# An antibody against an Enterobacterales penicillin-binding protein, swap by swap

Our target is a penicillin-binding protein from Enterobacterales, possibly just one domain of it: MDIKISIADTCFEHLSATEYDAYVAELGARVKEVYPESSLLIVHDGDETTFTAEGFHDNEEVRIVLHELQQDVLQHGHWRS

We start from this antibody Fv, with heavy chain (HC) and light chain (LC) each numbered sequentially: VH: QVQLVQSGAEVKKPGSSVKVSCKASGGTSKANGISWVRQAPGQGLEWMGWIIPMDGKANYAQKFQGRVIITADESSNTAYMELNSLKSEDTAVYYCAKLDNDLLILRPSGADLSFGIWGQGTMVTVSS VL: DIVLTQTPLSLPVSLGDQASISCRSSQSVVLSDGNNALHWYLQKPGQSPKLLIYKASNRYSGVPDRFSGSGSGTDFTLKISRVEAEDLGVYFCSQSLSPSSITFGAGTKLELK

Predicted complex (target, then binder):
Amino acid sequence: MDIKISIADTCFEHLSATEYDAYVAELGARVKEVYPESSLLIVHDGDETTFTAEGFHDNEEVRIVLHELQQDVLQHGHWRS
Amino acid sequence: QVQLVQSGAEVKKPGSSVKVSCKASGGTSKANGISWVRQAPGQGLEWMGWIIPMDGKANYAQKFQGRVIITADESSNTAYMELNSLKSEDTAVYYCAKLDNDLLILRPSGADLSFGIWGQGTMVTVSS
Amino acid sequence: DIVLTQTPLSLPVSLGDQASISCRSSQSVVLSDGNNALHWYLQKPGQSPKLLIYKASNRYSGVPDRFSGSGSGTDFTLKISRVEAEDLGVYFCSQSLSPSSITFGAGTKLELK
């Protein structure tokens, strides 16, 4: 069960390096809470944030959950404090 | 427990190529990186490059750019390192190594890549 | 490339001694989160390298507490509080500041007097 989250480069333009690090650390923790047996890769690349899920019973459902988690962490995460 | 098992020793002539395999077993994942490191007899460690199978991009040390090809076969959990145009100074033990975690975050400023899982090594001898 | 300079290159000891190994980086290896991308490995004779310390000061799983790492930026130290026979071998520092440029120090051989 493998997950890749590719964070858009434009997210980087709006965050300091310290803020980005805190954001992706919180995102990683949140994803591992929902999918504790998954292996998770977070990278930054490209013009838009993308989600890949492989080896799950329903990979599309996982991608939907990942998108919701990413939005919640970005907008409401503890890293913003 | 993850283990890395490498292909057997090889003897090669100058100008030829070698391809060393590294098979991961024990619950490995495509999200983890596999690195290649070599050690000439009596010498230190030299990083050659790495690949994350799920990302599909290889990163190469500048010294080996254009001579080394690092690939991964996701279906067999096997990574490969191919070194071309062999010279006598390429005689070394070649190791594969892997992160021992299930979370990897790459940042533009770098990554804290430390390798807790090592293969047994593959001796490659290049002799005239 | 970031050059890592280890001193000494050879460290003769008696069992029970304290040992100290230095690693200097040609430039800072501090990541944007404040962690140091500097790691320590031990290679015993005839064996593959083994990770001892990651991010300058964190002991890897199963590593005895007699091993400690310290330092920041460009200057790093590995200490062994009481050398045991199983600690003999070659110690390497490594940096991973860039995922495209990982380098190792030349090694420090810990050996009996």

Every structure and binding effect I describe is a computational prediction, not a measurement.

## 1. HC 29, HC 105 and LC 32

We begin with S to N at HC position 29, I to Q at HC position 105, and S to P at LC position 32. Versus the incumbent, our best design so far, this variant is predicted to be a far weaker binder.

Originally, HC S29 hydrogen-bonds to target D2 and S39, HC I105 rests against target V24 and I42, and LC S32 touches target A17 and hydrogen-bonds to D21. The new complex cannot be modelled reliably. A polar glutamine in a greasy spot is suspect, as is a proline with no hydroxyl to offer, but we can't apportion blame.

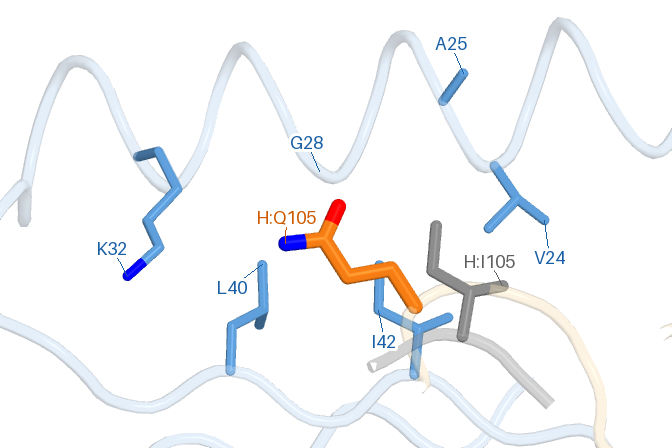
I to Q at HC position 105 near target V24 and I42, with the old side chain gray, the new one orange and target residues blue. The close-ups each come from a single predicted structure, whose polar contacts are dashed; the text counts only contacts that most of the models share.

## 2. HC 105

Now take I to A at HC position 105, alone. Honestly, the mutant looks like a step backward in predicted binding.

Isoleucine spans V24 on a target helix and I42 on a target strand; alanine hardly reaches either. HC L103 picks up I42 and HC S109 gains a hydrogen bond to target D21, but apparently neither replaces the missing hydrophobic bulk.

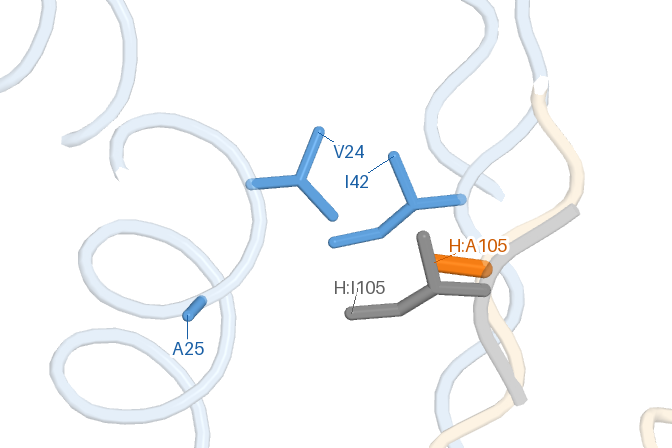
I to A at HC position 105, beside target V24, A25 and I42.

## 3. HC 104

Next is L to F at HC position 104. The predicted effect on binding, judged against the incumbent, is neutral.

This residue, in the third HC loop, pairs its backbone with target L40 and I42, much like an added strand, and lays its side chain against L41. Phenylalanine does the same, so either hydrophobe seems to serve. Meanwhile, target D21 trades a hydrogen bond with the LC D33 backbone for one with HC S109. We keep the starting design.

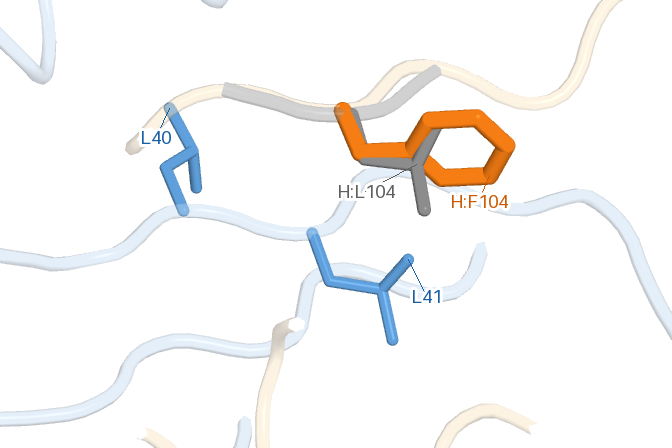
L to F at HC position 104, with target L40 and L41.

## 4. HC 105

What about I to T at HC position 105? Versus the incumbent, the threonine variant is probably the weaker binder.

Threonine is branched like isoleucine and still touches target V24 and I42, but it is smaller and brings a hydroxyl to a nonpolar surface. Target D21 also loses its salt bridge with HC R107 and its hydrogen bond with LC D33. Taking this with alanine, I infer that the site wants both size and hydrophobicity.

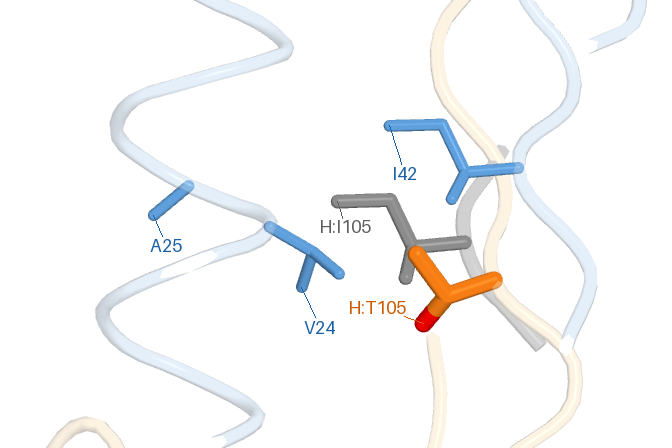
I to T at HC position 105, next to target V24, A25 and I42.

## 5. HC 55, 103 and 104

Here the HC takes D to Y at position 55, L to V at position 103, and L to F at position 104. This mutant looks like an improvement in predicted binding, and it becomes the incumbent.

HC D55 forms a salt bridge with target K4; tyrosine gives that up to lie against V43 and D45. HC V103 keeps leucine's contact with target L40 and adds K32, whose long stem can accommodate a hydrophobe. HC F104 behaves as before, and target D21 again switches from LC D33 to HC S109. Since phenylalanine alone is neutral, I suspect the gain comes from 55, 103 or the combination.

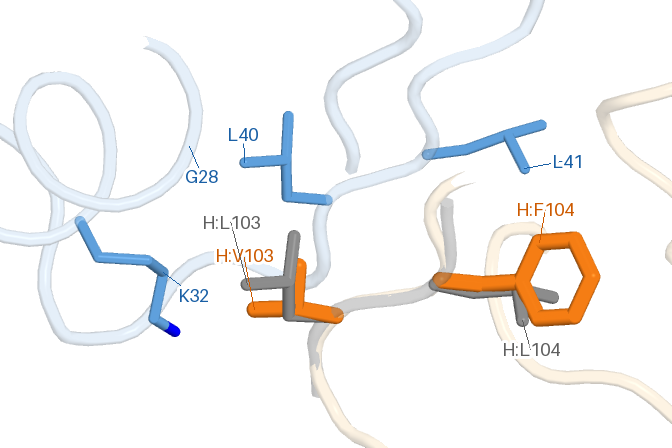
L to V at HC position 103 and L to F at HC position 104, with target G28, K32, L40 and L41.

## 6. HC 102 and 105

We now pair D to W at HC position 102 with I to T at HC position 105. The computed effect on binding is a large reduction.

HC D102 makes a salt bridge with target K32. Tryptophan leans on G28 and K32 and keeps the backbone bond to L40, but cannot complement the charge. Threonine still meets target V24 and I42. Notice that the strand pairing frays: HC F104 loses its backbone bond to target L40, and HC L106 its bond to I42. Threonine is already unfavorable alone, and the bulky ring plausibly adds to the cost.

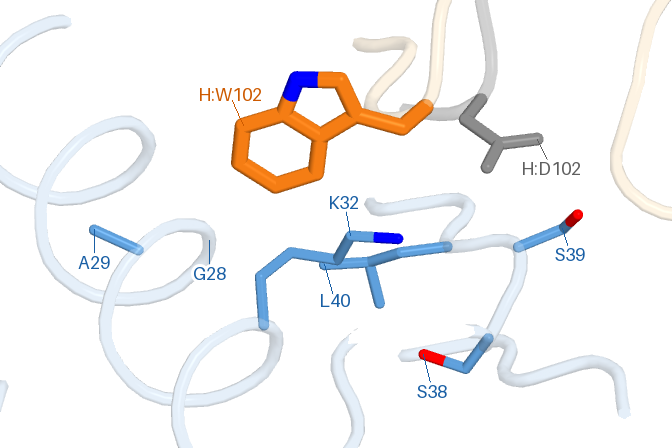
D to W at HC position 102, with target G28, K32, S39 and L40.

## 7. HC 29, 32 and 105

This design has S to L at position 29, N to L at position 32, and I to R at position 105, all in the HC. Versus the incumbent, it is expected to bind much more weakly.

In the incumbent, HC S29 hydrogen-bonds to target D2 and S39, HC N32 grazes S39, and HC I105 covers V24 and I42. The variant yields no trustworthy arrangement to inspect. Chemically, we have put grease beside polar groups and a charge beside grease, and either could hurt.

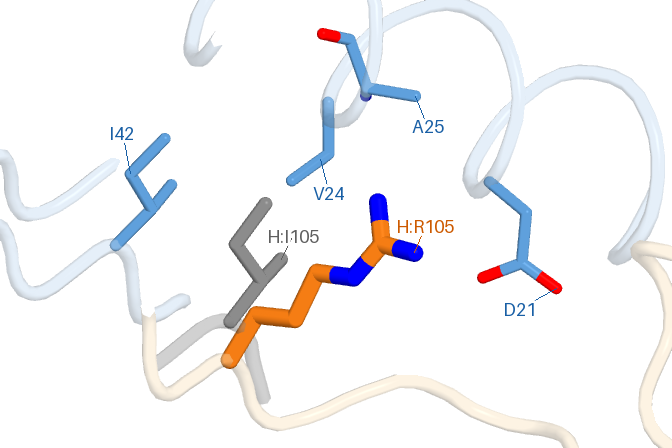
I to R at HC position 105, near target D21, V24 and I42.

## 8. HC 99 and 107

Consider L to A at HC position 99 with R to S at HC position 107. The mutant looks like a step forward in the prediction, so we carry both swaps on.

Position 99 has no consistent target contact either way. HC R107, by now, merely rests against target D21; serine hydrogen-bonds to it and touches Y20. A short donor may fit this helix better than a long, flexible one. Elsewhere, HC A31 and M54 settle onto target L41, while HC S29 lets go of target D2 and HC K30 loses its salt bridge with target E54. Serine is the visible explanation, but alanine could help by reshaping the loop.

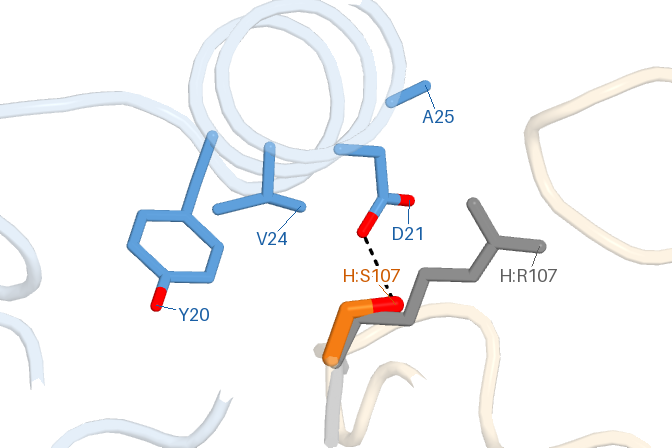
R to S at HC position 107, facing target Y20, D21 and V24.

## 9. HC 55, 102 and 103

Next, the HC gets Y to E at position 55, D to N at position 102, and V to E at position 103. Judged against the incumbent, predicted binding falls sharply.

No dependable complex emerges, so think about what we remove. HC Y55 touches target V43 and now also hydrogen-bonds to D45, which a glutamate would tend to repel. Asparagine at 102 lacks the charge that pairs with target K32. Glutamate at 103 replaces a hydrophobe beside target L40. Any of these might contribute.

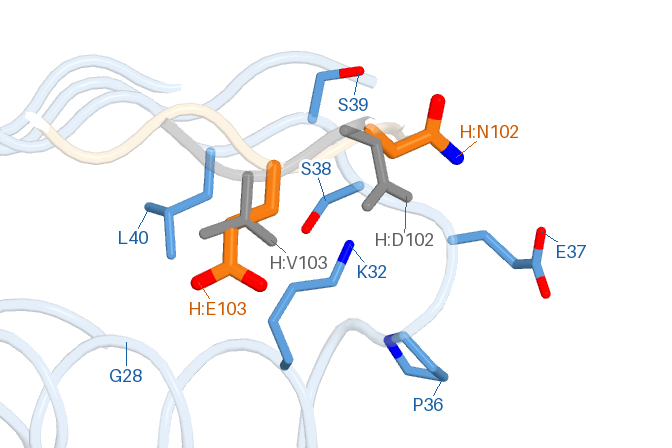
D to N at HC position 102 and V to E at HC position 103, near target K32, S39 and L40.

## 10. HC 102 and 108

Now we try D to P at HC position 102 and P to R at HC position 108. Versus the incumbent, this variant is probably a far weaker binder.

Proline at 102 retains the backbone bond to target L40 but forfeits the K32 salt bridge. HC P108 nestles against target F12, A17 and Y20, whereas arginine meets V24 instead. HC A31 and M54 also leave target L41. Moving a rigid proline along the loop may well change its shape, though the swaps aren't separated.

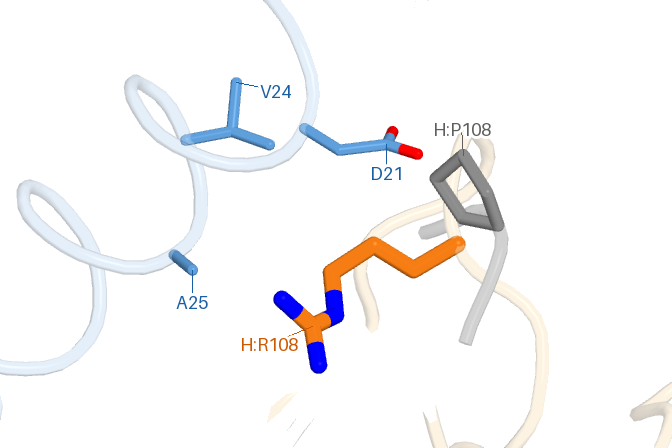
P to R at HC position 108, with the old binder laid onto the new pose, beside target D21, V24 and A25.

## 11. HC 31 and 107

Here we have A to F at HC position 31 and S to E at HC position 107. Honestly, the mutant looks like a big step backward in modelled binding.

HC A31 tucks against target L41, but phenylalanine finds no lasting contact, perhaps for lack of room. Glutamate at 107 only brushes target Y20 and H44 and loses serine's hydrogen bond to D21, as you might expect between acids. HC S29 also parts from target S39, and HC M54 from K4.

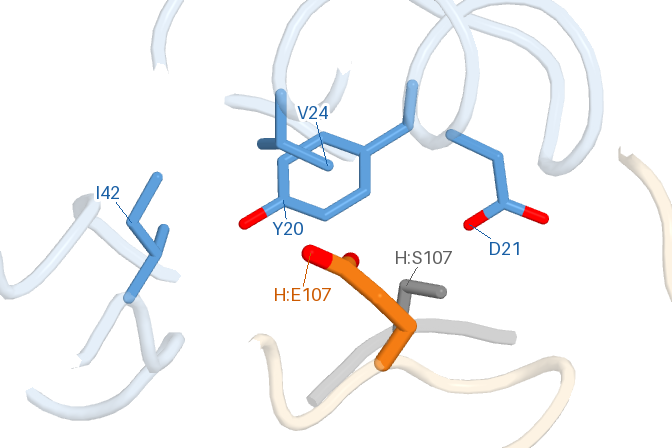
S to E at HC position 107, near target Y20, D21 and V24.

## 12. HC 104

Take F to Y at HC position 104, which adds only a hydroxyl. Its predicted effect on binding, judged against the incumbent, is a reduction.

The backbone bonds to target L40 and I42 remain, as does the contact with L41, so the contacts don't explain it. Since leucine and phenylalanine do equally well, my guess is that the hydroxyl sheds water without finding a partner.

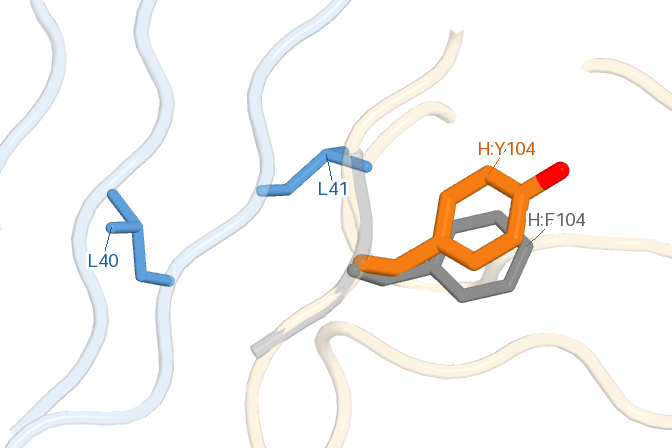
F to Y at HC position 104, alongside target L40 and L41.

## 13. HC 116

Now for G to A at HC position 116. Versus the incumbent, the alanine variant is probably the stronger binder, and it takes over.

Neither residue holds a contact with the target. HC E74 no longer sits close to the like-charged target E54, but it does lie near target D2, so that tells us little. Alanine restricts the backbone more than glycine and may steady the base of the third loop. That is only an inference.

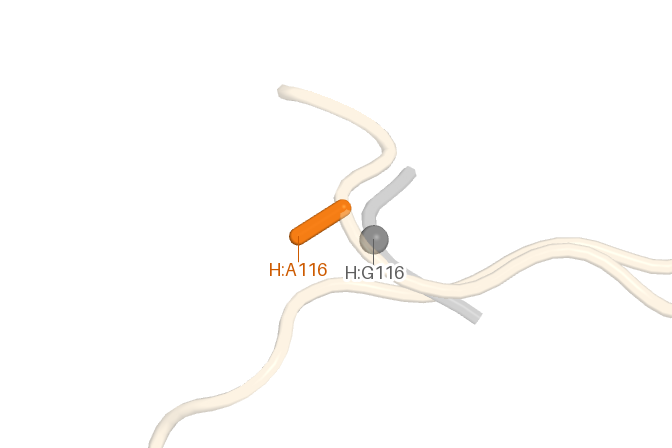
G to A at HC position 116, with no target residue close enough to draw.

## 14. LC 32 and 97

In the LC, we make S to H at position 32 and L to F at position 97. This mutant looks like a step backward in the prediction.

LC S32 hydrogen-bonds to target D21. Histidine bonds to T18 instead and simply lies against D21, while position 97 stays clear of the target. Losing the bond to a charged partner may be the cost, though an indirect effect of phenylalanine is possible.

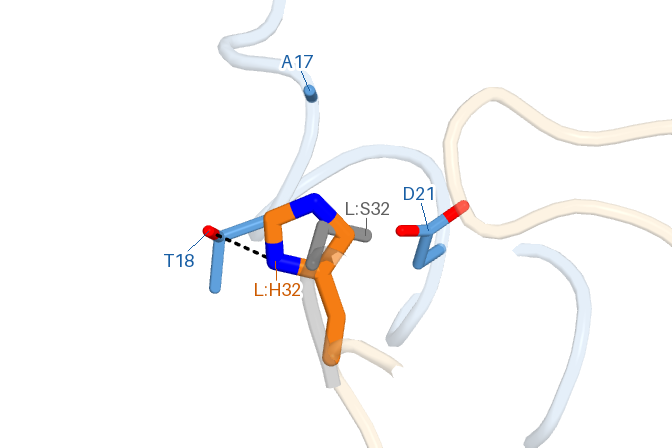
S to H at LC position 32, with target A17, T18 and D21.

## 15. HC 100, LC 32 and LC 98

This design combines D to E at HC position 100, S to H at LC position 32, and S to T at LC position 98. The computed effect on binding is a reduction.

Neither HC 100 nor LC 98 engages the target, before or after. Histidine this time rests on target A17, again without serine's hydrogen bond to D21.

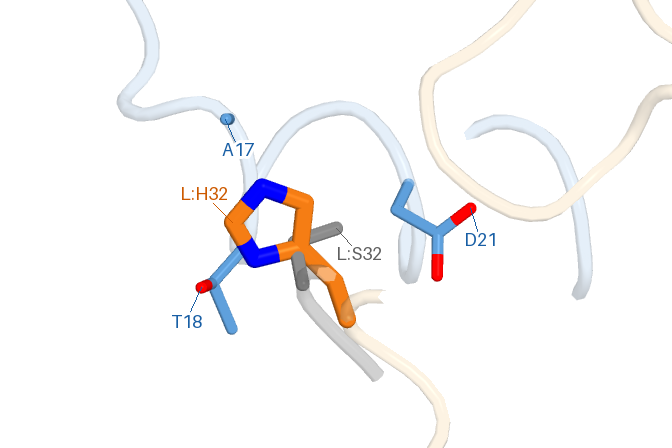
S to H at LC position 32, beside target A17, T18 and D21.

## 16. HC 100 and LC 32

Now we take just D to E at HC position 100 and S to H at LC position 32. Versus the incumbent, this variant is probably the weaker binder.

So the LC 98 swap isn't needed for a drop. HC E100 makes no stable target contact, and histidine only skims target T18. Every histidine design loses the D21 bond, which points toward serine being the better fit, although histidine is never tested alone.

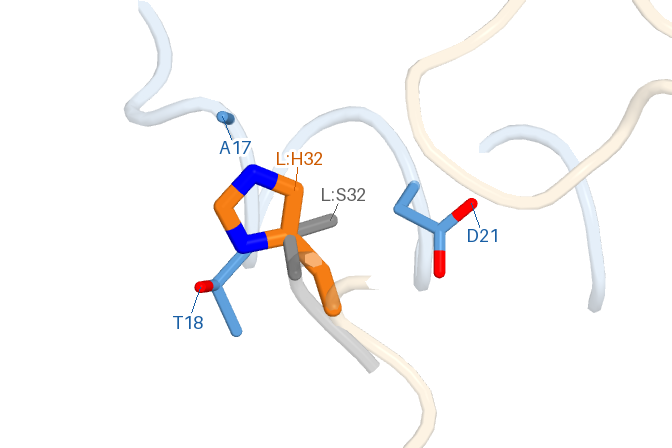
S to H at LC position 32, near target A17, T18 and D21.

## 17. HC 104, 106 and 109

Here the HC carries F to I at position 104, L to F at position 106, and S to N at position 109. Honestly, the mutant looks like a major setback in predicted binding.

HC I104 and F106 preserve the strand pairing and their respective contacts with target L41 and V43. HC S109 grips target D21 through both backbone and side chain; asparagine keeps only the side-chain bond. HC A31 and M54 slip off target L41 as well. The changed shapes may disturb the fit, but these shifts don't identify a culprit.

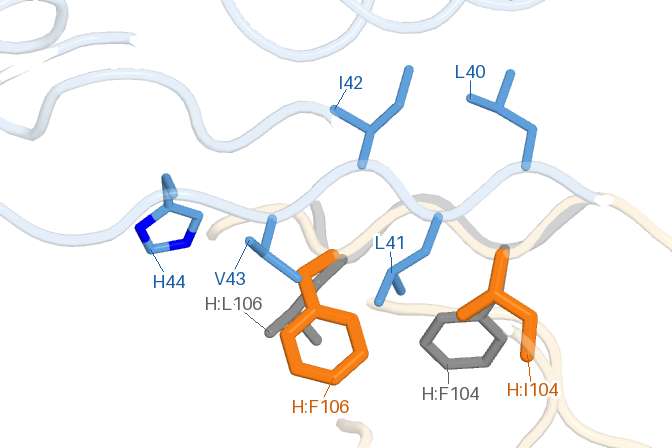
F to I at HC position 104 and L to F at HC position 106, along target L41, I42 and V43.

## 18. HC 55, HC 105 and LC 33

We turn to Y to G at HC position 55, I to L at HC position 105, and D to H at LC position 33. The predicted effect on binding, judged against the incumbent, is a large reduction.

Glycine gives up tyrosine's contact with target V43 and hydrogen bond to D45, scarcely reaching K4, and HC K57 loses its salt bridge with D45. Leucine still covers target V24 and I42. Histidine lies against target D21 and A22, where aspartate only grazed D21. The losses around D45 are the likeliest explanation, though we can't clear the other swaps.

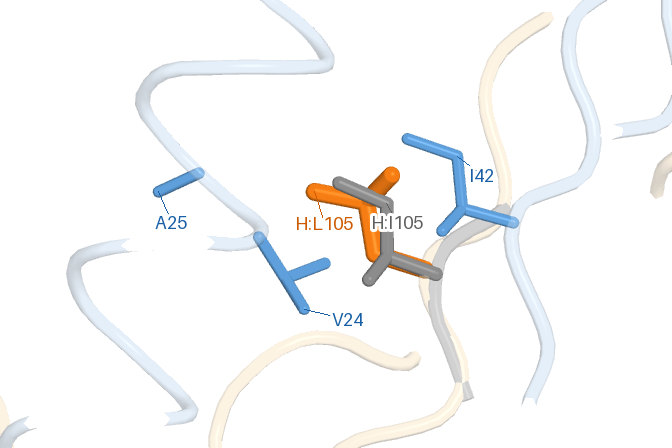
I to L at HC position 105, against target V24, A25 and I42.

## What this target wants

The best design overall is design 13, predicted to bind far better than the start, with a confidently modelled interface: VH: QVQLVQSGAEVKKPGSSVKVSCKASGGTSKANGISWVRQAPGQGLEWMGWIIPMYGKANYAQKFQGRVIITADESSNTAYMELNSLKSEDTAVYYCAKADNDVFILSPSGADLSFAIWGQGTMVTVSS VL: DIVLTQTPLSLPVSLGDQASISCRSSQSVVLSDGNNALHWYLQKPGQSPKLLIYKASNRYSGVPDRFSGSGSGTDFTLKISRVEAEDLGVYFCSQSLSPSSITFGAGTKLELK

Its swaps are all in the HC: D to Y at position 55, L to A at 99, L to V at 103, L to F at 104, R to S at 107, and G to A at 116.

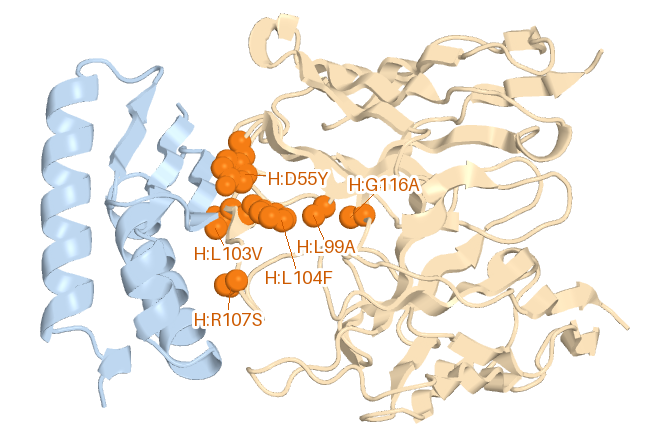
The final complex, target pale blue and binder pale orange, with side chains that differ from the start as orange spheres.

So what do the predictions favor? At the center, they favor an HC loop whose backbone, at 102, 104 and 106, pairs with target L40 and I42. Its side chains should be hydrophobic: isoleucine at 105 for target V24 and I42, and phenylalanine or leucine at 104 for L41. The best design also has valine at 103, leucine at 106 and proline at 108, with HC A31, I52 and M54 gathered around target L41.

Around that core, they favor complementary polar groups, though this evidence comes from combined swaps. Target K32 pairs with an acid at HC 102. Target D21 takes small hydrogen-bond donors, the serines at HC 107, HC 109 and LC 32. Target D45 is met by HC Y55 and K57. Away from the interface, alanine beats glycine at HC 116.

They disfavor shrinking HC 105 or making it polar, and adding a hydroxyl at HC 104. More tentatively, they warn against acids facing target D21 or D45, and against bulky rings at HC 31, HC 102 or LC 32.